# Fitting a nanobody to a Thermosipho DUF2922 protein

The surface this nanobody covers, on a DUF2922 domain-containing protein from Thermosipho, is made of a helical face, neighbouring strands and nearby loops. Leucines, isoleucines and prolines lie among acidic and other polar side chains.

Target sequence: MKRLALVFRNQTDGKSLRINIPEPPENINQETLKTDAQALIDNGLVPQVYVFDEARIVETNTNVLLDLIK

Starting nanobody: QVQLQESGGGLVQAGGSLRLSCTTSGFTIPPVAISWFRQAPGEEREFVGAISRRSGSTYYADSVKGRFTISRDNAKNTFYLQMNSLKTEDTAVYYCAAKVLELGRIDNPRIYYYWGQGTQVTVSS

The predicted pose of the binder on its target:
Amino acid sequence: MKRLALVFRNQTDGKSLRINIPEPPENINQETLKTDAQALIDNGLVPQVYVFDEARIVETNTNVLLDLIK
Amino acid sequence: QVQLQESGGGLVQAGGSLRLSCTTSGFTIPPVAISWFRQAPGEEREFVGAISRRSGSTYYADSVKGRFTISRDNAKNTFYLQMNSLKTEDTAVYYCAAKVLELGRIDNPRIYYYWGQGTQVTVSS
Repeated sequence: MKRLALVFRNQTDGKSLRINIPEPPENINQETLKTDAQALIDNGLVPQVYVFDEARIVETNTNVLLDLIK
Repeated sequence: QVQLQESGGGLVQAGGSLRLSCTTSGFTIPPVAISWFRQAPGEEREFVGAISRRSGSTYYADSVKGRFTISRDNAKNTFYLQMNSLKTEDTAVYYCAAKVLELGRIDNPRIYYYWGQGTQVTVSS
């Protein structure tokens, strides 16, 4: 399972805020990342004190080693 | 401050028609699409259709293709959902929502951060 995390940094206290986008495309244009991150700030979802810091692809794999209850 | 407001819901007989409206305001950066979702009691929100801002292209869920049409009036920041040949399974609260990200699938409600309050559509047999 893959998700794209847009990570923002509060310039005053150094705390981070993440916005997750499920099912990201295989090829992600870097300018689209910057534009989308800025749109979140400009439209007020991410407070203005934050700046866009990074984007990460996060993939989670779960292997069940034991399942006692089914 | 971003606002979306639906109107036009109500009670209609099966086979009938109804037109919903969604008025938008308060975006600093225009949304890339306006979409309609619906939710029946006990169900998750279901994608109905969308209209892309730049191209004007429309997209529809298979369950409504040929019966529902999305249009817009750019002068009024208003988007319409024309629903024809209504069926009892179309009964739901209908929401308009705005997609501000280029990224993410247009039919995924999790990437929509701006929603109206919803308008009830009830289709009687």

All structures, and every gain, loss or tie described here, are computed estimates rather than measurements. Numbering runs sequentially along each chain and follows no antibody scheme. Mutations are always in the binder, mostly in its CDR3 loop. Each variant is made from the working design, the best so far, and replaces it only by scoring above it.

## F27T and L103K

In CDR1, F27 grazes target N43. In CDR3, L103 lies against target I21, P25, I28 and T32, and its backbone hydrogen-bonds to D36. What happens with threonine and lysine in their places?

Prediction: The variant scores far below the starting design and is discarded. No reliable bound pose emerges. Placing a charge among nonpolar side chains is a likely cause, although F27T may contribute.

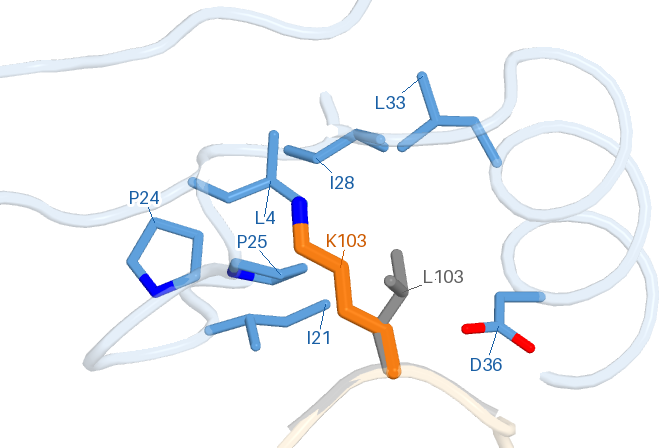
L103K laid onto the earlier pose near target I21, P25 and I28, with the old side chain gray, the new one orange and target residues blue. These views use one predicted model apiece and draw its polar contacts as dashes; the text counts only contacts that most of the models share.

## Y113W

Binder Y113 rests on target L40 and L45. How does the larger ring system of tryptophan compare?

Prediction: Binding is expected to stay about the same, so tyrosine remains. Tryptophan keeps both leucine contacts and also reaches target I19, but the added contact brings no evident benefit.

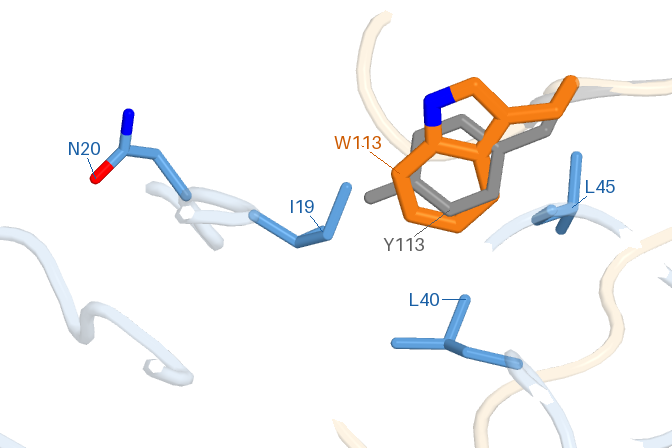
Y113W beside target I19, L40 and L45.

## V100I

Binder V100 only brushes target D36, A39, L40 and N43. What does one more carbon do?

Prediction: V100I is predicted to strengthen binding and enters the working design. Isoleucine settles against target N43 and L45, and binder L103 gains contact with target D36. The closer fit apparently outweighs some losses: binder T28 and I29 give up backbone hydrogen bonds to target N43, and binder Y113 leaves target L40.

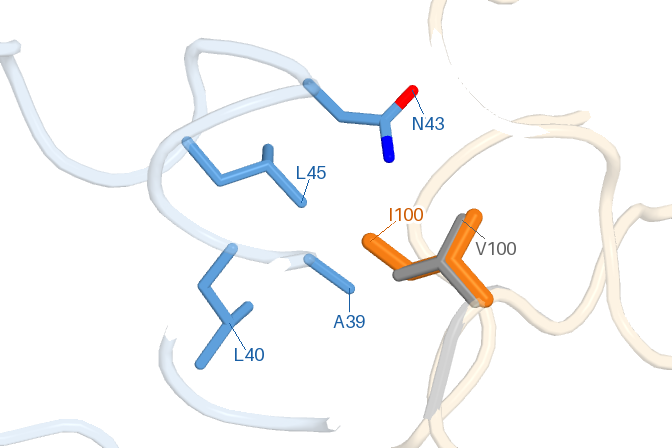
V100I with target A39, L40, N43 and L45.

## R105K and Y113R

Binder R105 forms a salt bridge with target E23, while Y113 touches target L45. How do lysine and arginine fare at these respective sites?

Prediction: The pair scores below the working design. K105 still touches target E23 but forms no salt bridge. R113 retains the L45 contact and hydrogen-bonds to the backbone of target N20, and binder N108 bonds to E23. These gains may not repay the lost bridge, though the two mutations cannot be judged separately.

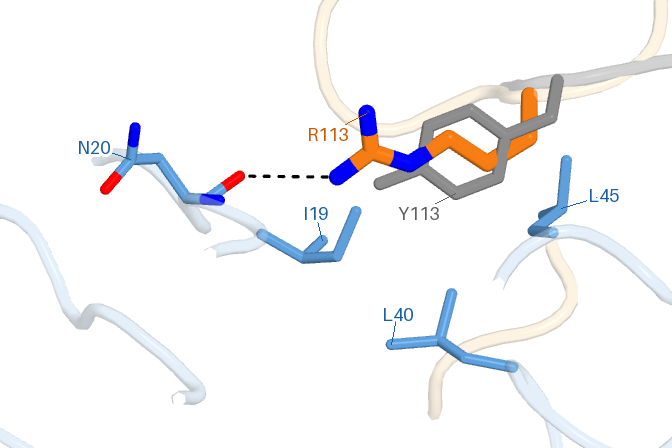
Y113R near target N20 and L45.

## E102L and R110Q

Binder E102 touches target T32 and makes a backbone hydrogen bond to target D36, whereas R110 has no stable partner. What follows when both lose their charge?

Prediction: The variant scores above the working design, and both mutations are carried forward. L102 keeps the backbone bond and lies along target T32, T35 and D36, while Q110 skims target P22. Leucine plausibly covers the helix better and removes repulsion from acidic D36, but R110Q may share the credit.

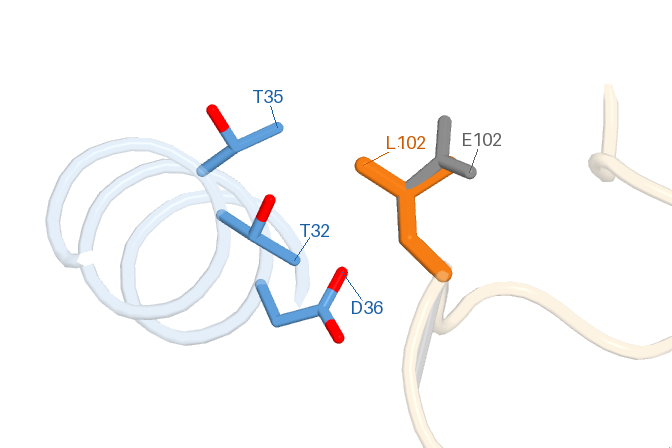
E102L against target T32, T35 and D36.

## L103R and Y113V

Binder L103 nestles among target I21, P25, I28, T32 and D36, and Y113 meets target L45. What is the effect of arginine at 103 with valine at 113?

Prediction: Together they are predicted to weaken binding greatly, and the binder cannot be placed with confidence. As with lysine, a charge at 103 probably suits this largely nonpolar site poorly, although shrinking residue 113 could also matter.

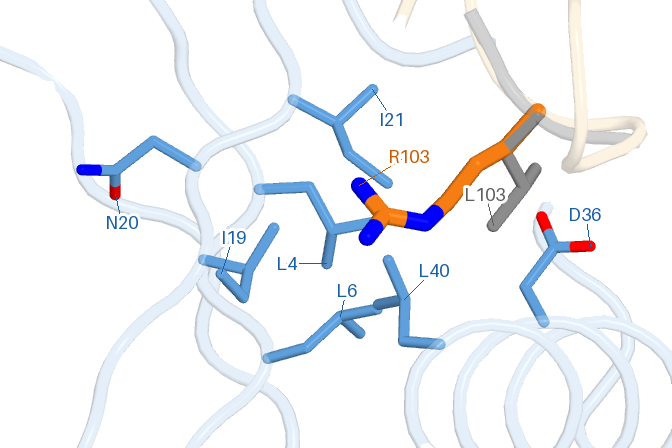
L103R laid onto the earlier pose, with target I21, D36 and L40.

## R105S and Y113F

Binder R105 pairs with target E23, and Y113 leans on target L45. What comes of shortening the first to serine and removing the hydroxyl from the second?

Prediction: This variant scores below the working design. S105 has no lasting target contact, while F113 touches target L40 and L45 and binder Y114 gains contact with target N43. Since the aromatic contacts survive, the missing salt bridge is the likelier explanation.

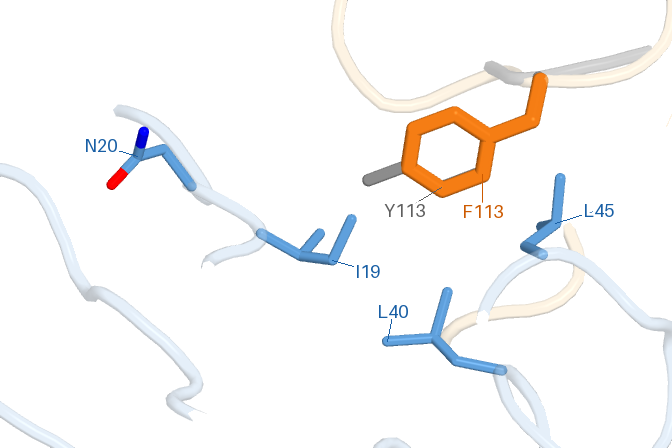
Y113F beside target L40 and L45.

## I100N

Binder I100 sits against target N43. How does asparagine, similar in size but polar, perform there?

Prediction: Modelled binding weakens sharply, so isoleucine stays. N100 hydrogen-bonds to target N43 and the backbone of A39, and binder T28 and I29 regain their bonds to N43. However, binder L103 and R105 lose packing against target D36 and E23, respectively. New hydrogen bonds need not be a net gain, since polar groups must first shed water, and that cost may tell here.

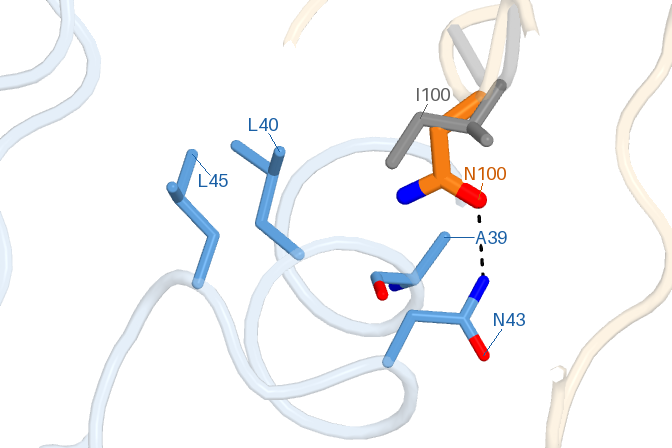
I100N near target A39 and N43.

## L101R

Binder L101 spans target I21 on a strand and D36 and L40 on the helix. With both acidic and nonpolar neighbours, how does arginine do?

Prediction: L101R scores far below the working design and yields no dependable pose. This single mutation suggests that the site needs nonpolar packing more than a charged partner for D36.

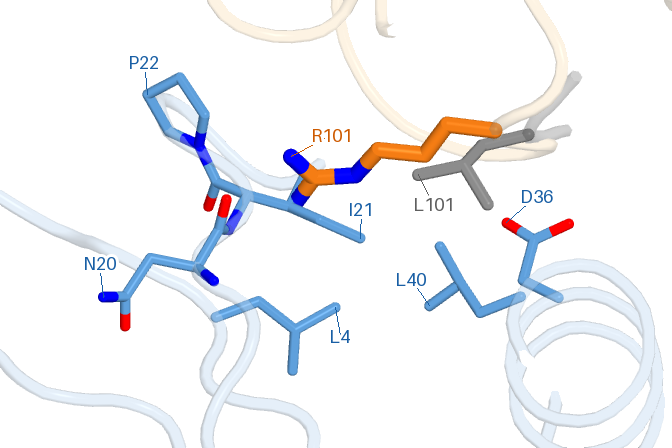
L101R laid onto the earlier pose among target I21, D36 and L40.

## L101W and L102V

Binder L101 contacts target I21, D36 and L40, while L102 covers target T32, T35 and D36. What if both stay hydrophobic, but the first grows and the second shrinks?

Prediction: The pair is predicted to weaken binding severely, leaving the bound arrangement uncertain. Tryptophan may be too bulky to fit between strand and helix, and valine may cover less of the helix.

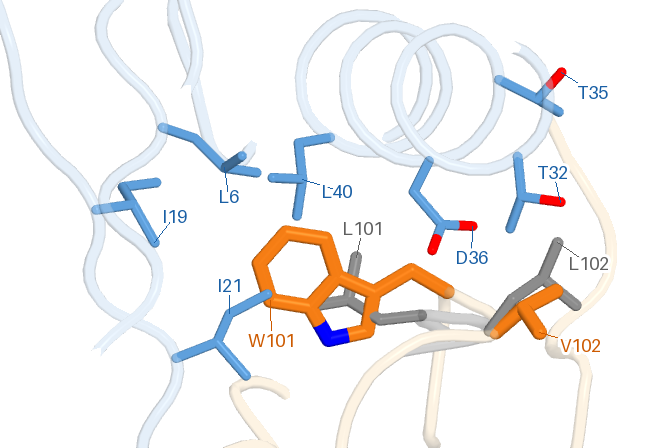
L101W and L102V with target I21, T32, T35, D36 and L40.

## L103T and R105Y

Binder L103 occupies the patch around target I21, P25 and I28, and R105 bridges to target E23. Where do threonine and tyrosine leave the design?

Prediction: It scores far below the working design, with no trustworthy pose to inspect. Threonine offers less nonpolar surface and tyrosine has no positive charge, so either or both could be responsible.

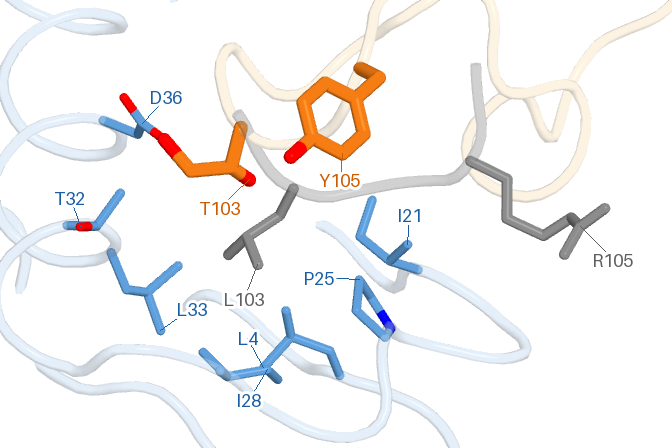
L103T and R105Y with target I21, P25, I28 and T32.

## L101W and Y114H

Binder L101 lies against target I21, D36 and L40. Y114 touches target L45 and hydrogen-bonds to the backbone of target N43. How does tryptophan at 101 fare alongside histidine at 114?

Prediction: Computed binding is much weaker, and no convincing pose appears. Both variants containing L101W fare alike, which points toward crowding at 101, though neither tests it alone.

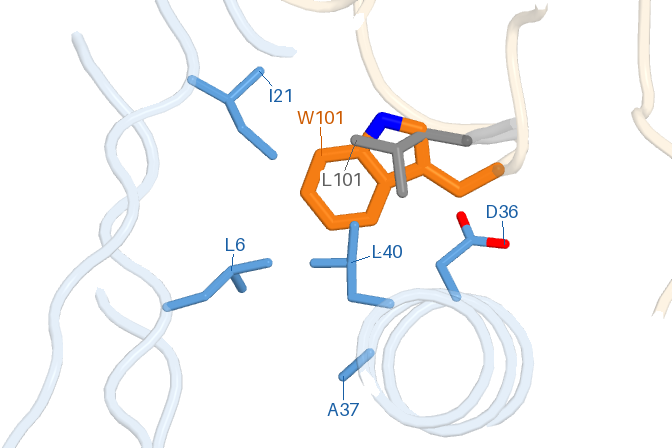
L101W among target I21, D36 and L40.

## I111L

Binder I111 rests on target I21 and P22. Does it matter where the side chain branches?

Prediction: The variant scores about level with the working design, and isoleucine is retained. Leucine touches the same residues, and binder L103 picks up target L33. This spot seems to accept either shape.

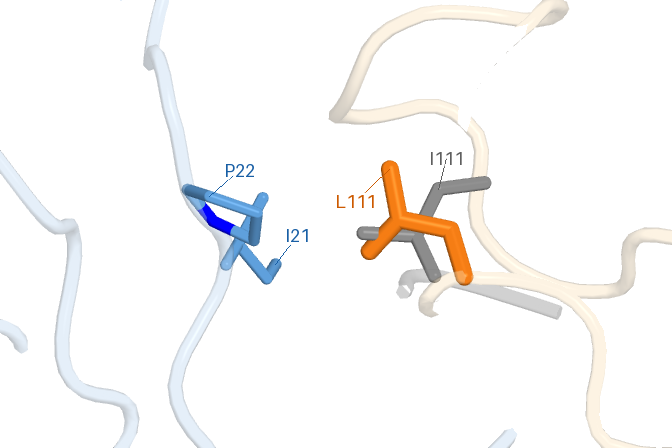
I111L next to target I21 and P22.

## I100V and R105I

Binder I100 meets target N43, and R105 holds the salt bridge to target E23. What happens when valine returns at 100 and isoleucine takes 105?

Prediction: The combination is predicted to weaken binding. V100 again makes only glancing contacts, although the CDR1 backbone bonds to target N43 return. I105 touches E23 but cannot pair with its charge. Both changes plausibly cost something, given the earlier result for V100I.

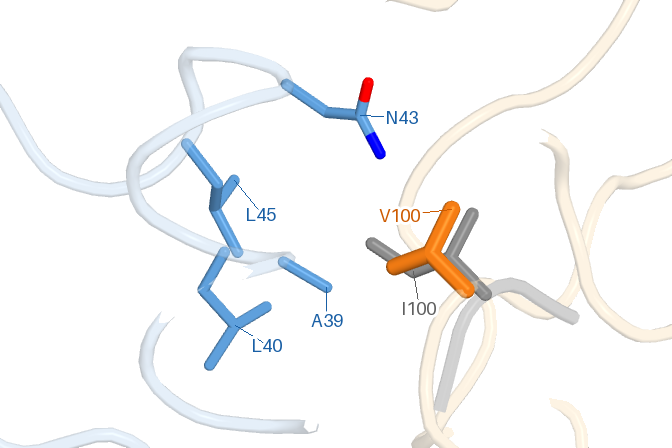
I100V with target A39, L40, N43 and L45.

## I100Y and R105Y

The same binder residues, I100 against target N43 and R105 against target E23, now both become tyrosine. How do two aromatic rings compare?

Prediction: The variant scores far below the working design. Each tyrosine touches its predecessor's partner, but the salt bridge disappears and binder L103 loses packing against target D36. Lost charge pairing and excess bulk at 100 are possible causes, although the contacts alone do not explain so large a drop.

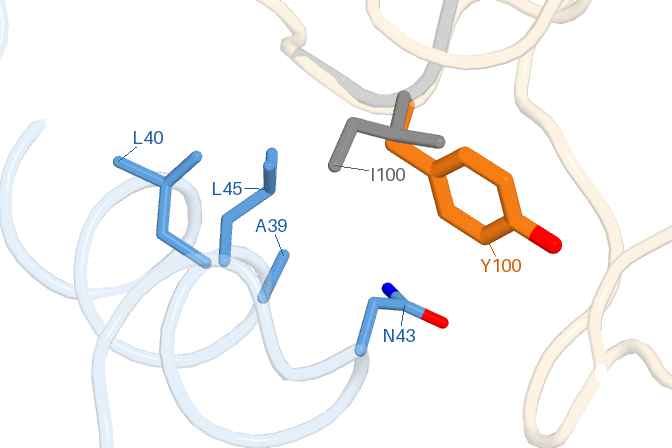
I100Y near target N43 and L45.

## S52R

Binder S52, in CDR2, makes no consistent contact with the target. What does a long, positively charged side chain do here?

Prediction: Modelled binding is essentially unchanged, and serine stays. Arginine finds no steady partner either, presumably because this position lies away from the interface.

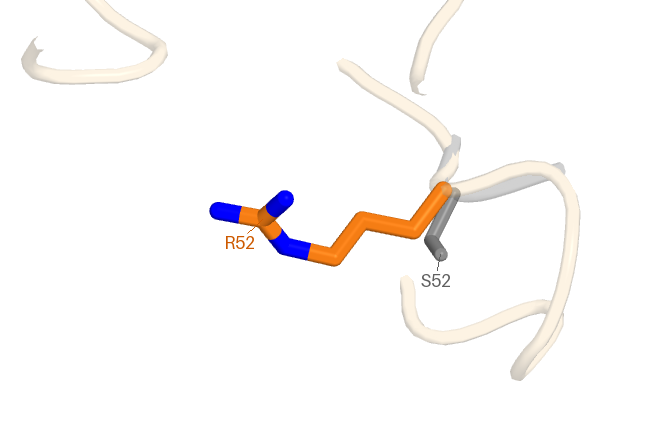
S52R, with no target residue close enough to draw.

## F27V and P109Q

Binder F27 lightly touches target N43, while P109 in CDR3 has no regular target contact. What results from valine at 27 and glutamine at 109?

Prediction: These mutations are predicted to strengthen binding, and both join the working design. Neither new side chain steadily touches the target. Elsewhere, binder Q1 gains a hydrogen bond to the backbone of target N43, and binder Y114 packs against that residue. An indirect adjustment of the loops is possible, but neither mutation can be singled out.

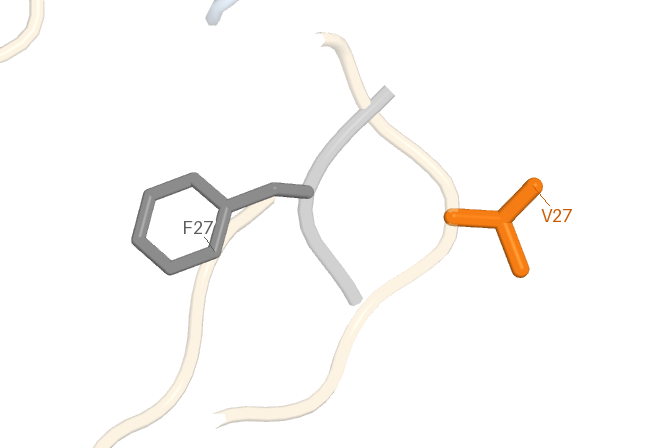
F27V with the old binder laid onto the new pose and no target residue near enough to draw.

## L102S

Binder L102 lies along target T32, T35 and D36, with its backbone bonded to D36. How does a small polar serine suit these polar neighbours?

Prediction: L102S scores below the working design, so leucine is kept. The backbone bond survives, but the packing is gone, as is the bond from binder Q1 to target N43. Leucine probably helps by covering the carbon-rich parts of the threonines.

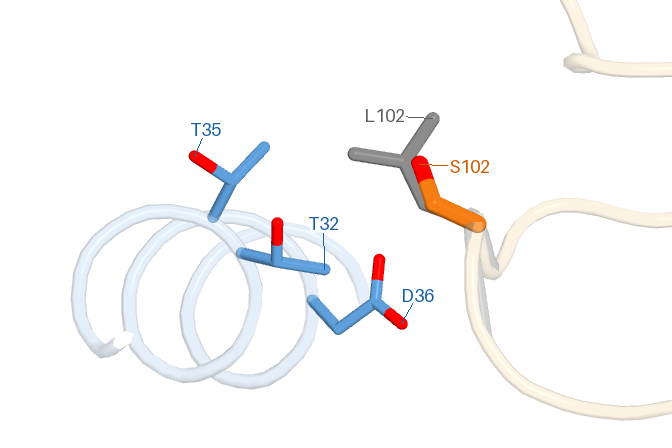
L102S beside target T32, T35 and D36.

## The resulting design

The best design carries F27V, V100I, E102L, P109Q and R110Q. It scores far above the starting nanobody, and its interface is predicted with confidence.

Final sequence: QVQLQESGGGLVQAGGSLRLSCTTSGVTIPPVAISWFRQAPGEEREFVGAISRRSGSTYYADSVKGRFTISRDNAKNTFYLQMNSLKTEDTAVYYCAAKILLLGRIDNQQIYYYWGQGTQVTVSS

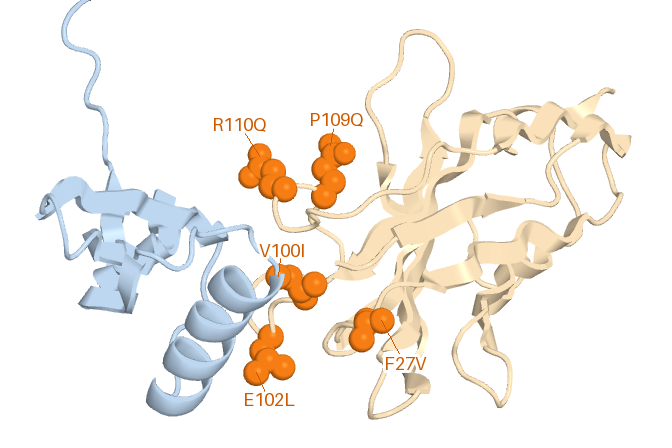
The whole final complex, with the target pale blue, the binder pale orange and side chains that differ from the start as orange spheres.

## What this target wants from a binder

The predictions favor a run of medium-sized aliphatic side chains in CDR3. Binder I100 meets target N43 and L45, L101 spans target I21, D36 and L40, L102 covers target T32 and T35, and L103 sits among target I21, P25 and I28. Backbone hydrogen bonds from 102 and 103 tie this run to target D36.

Around that core, they favor arginine at 105 for its salt bridge to target E23. Every variant replacing it scores lower, though each also carries another mutation. Binder Y114 and Q1 bond to the backbone of target N43. There is some latitude at 111, which accepts isoleucine or leucine, and at 113, which accepts tyrosine or tryptophan. V27 and Q109 are favored as a pair, despite lacking steady target contacts.

The clearest things to avoid are asparagine at 100, arginine at 101 and serine at 102. Paired mutations also argue against large aromatics at 100 or 101 and charged or polar residues at 103. Across this core, the predictions favor a close nonpolar fit over added bulk or extra side-chain hydrogen bonds.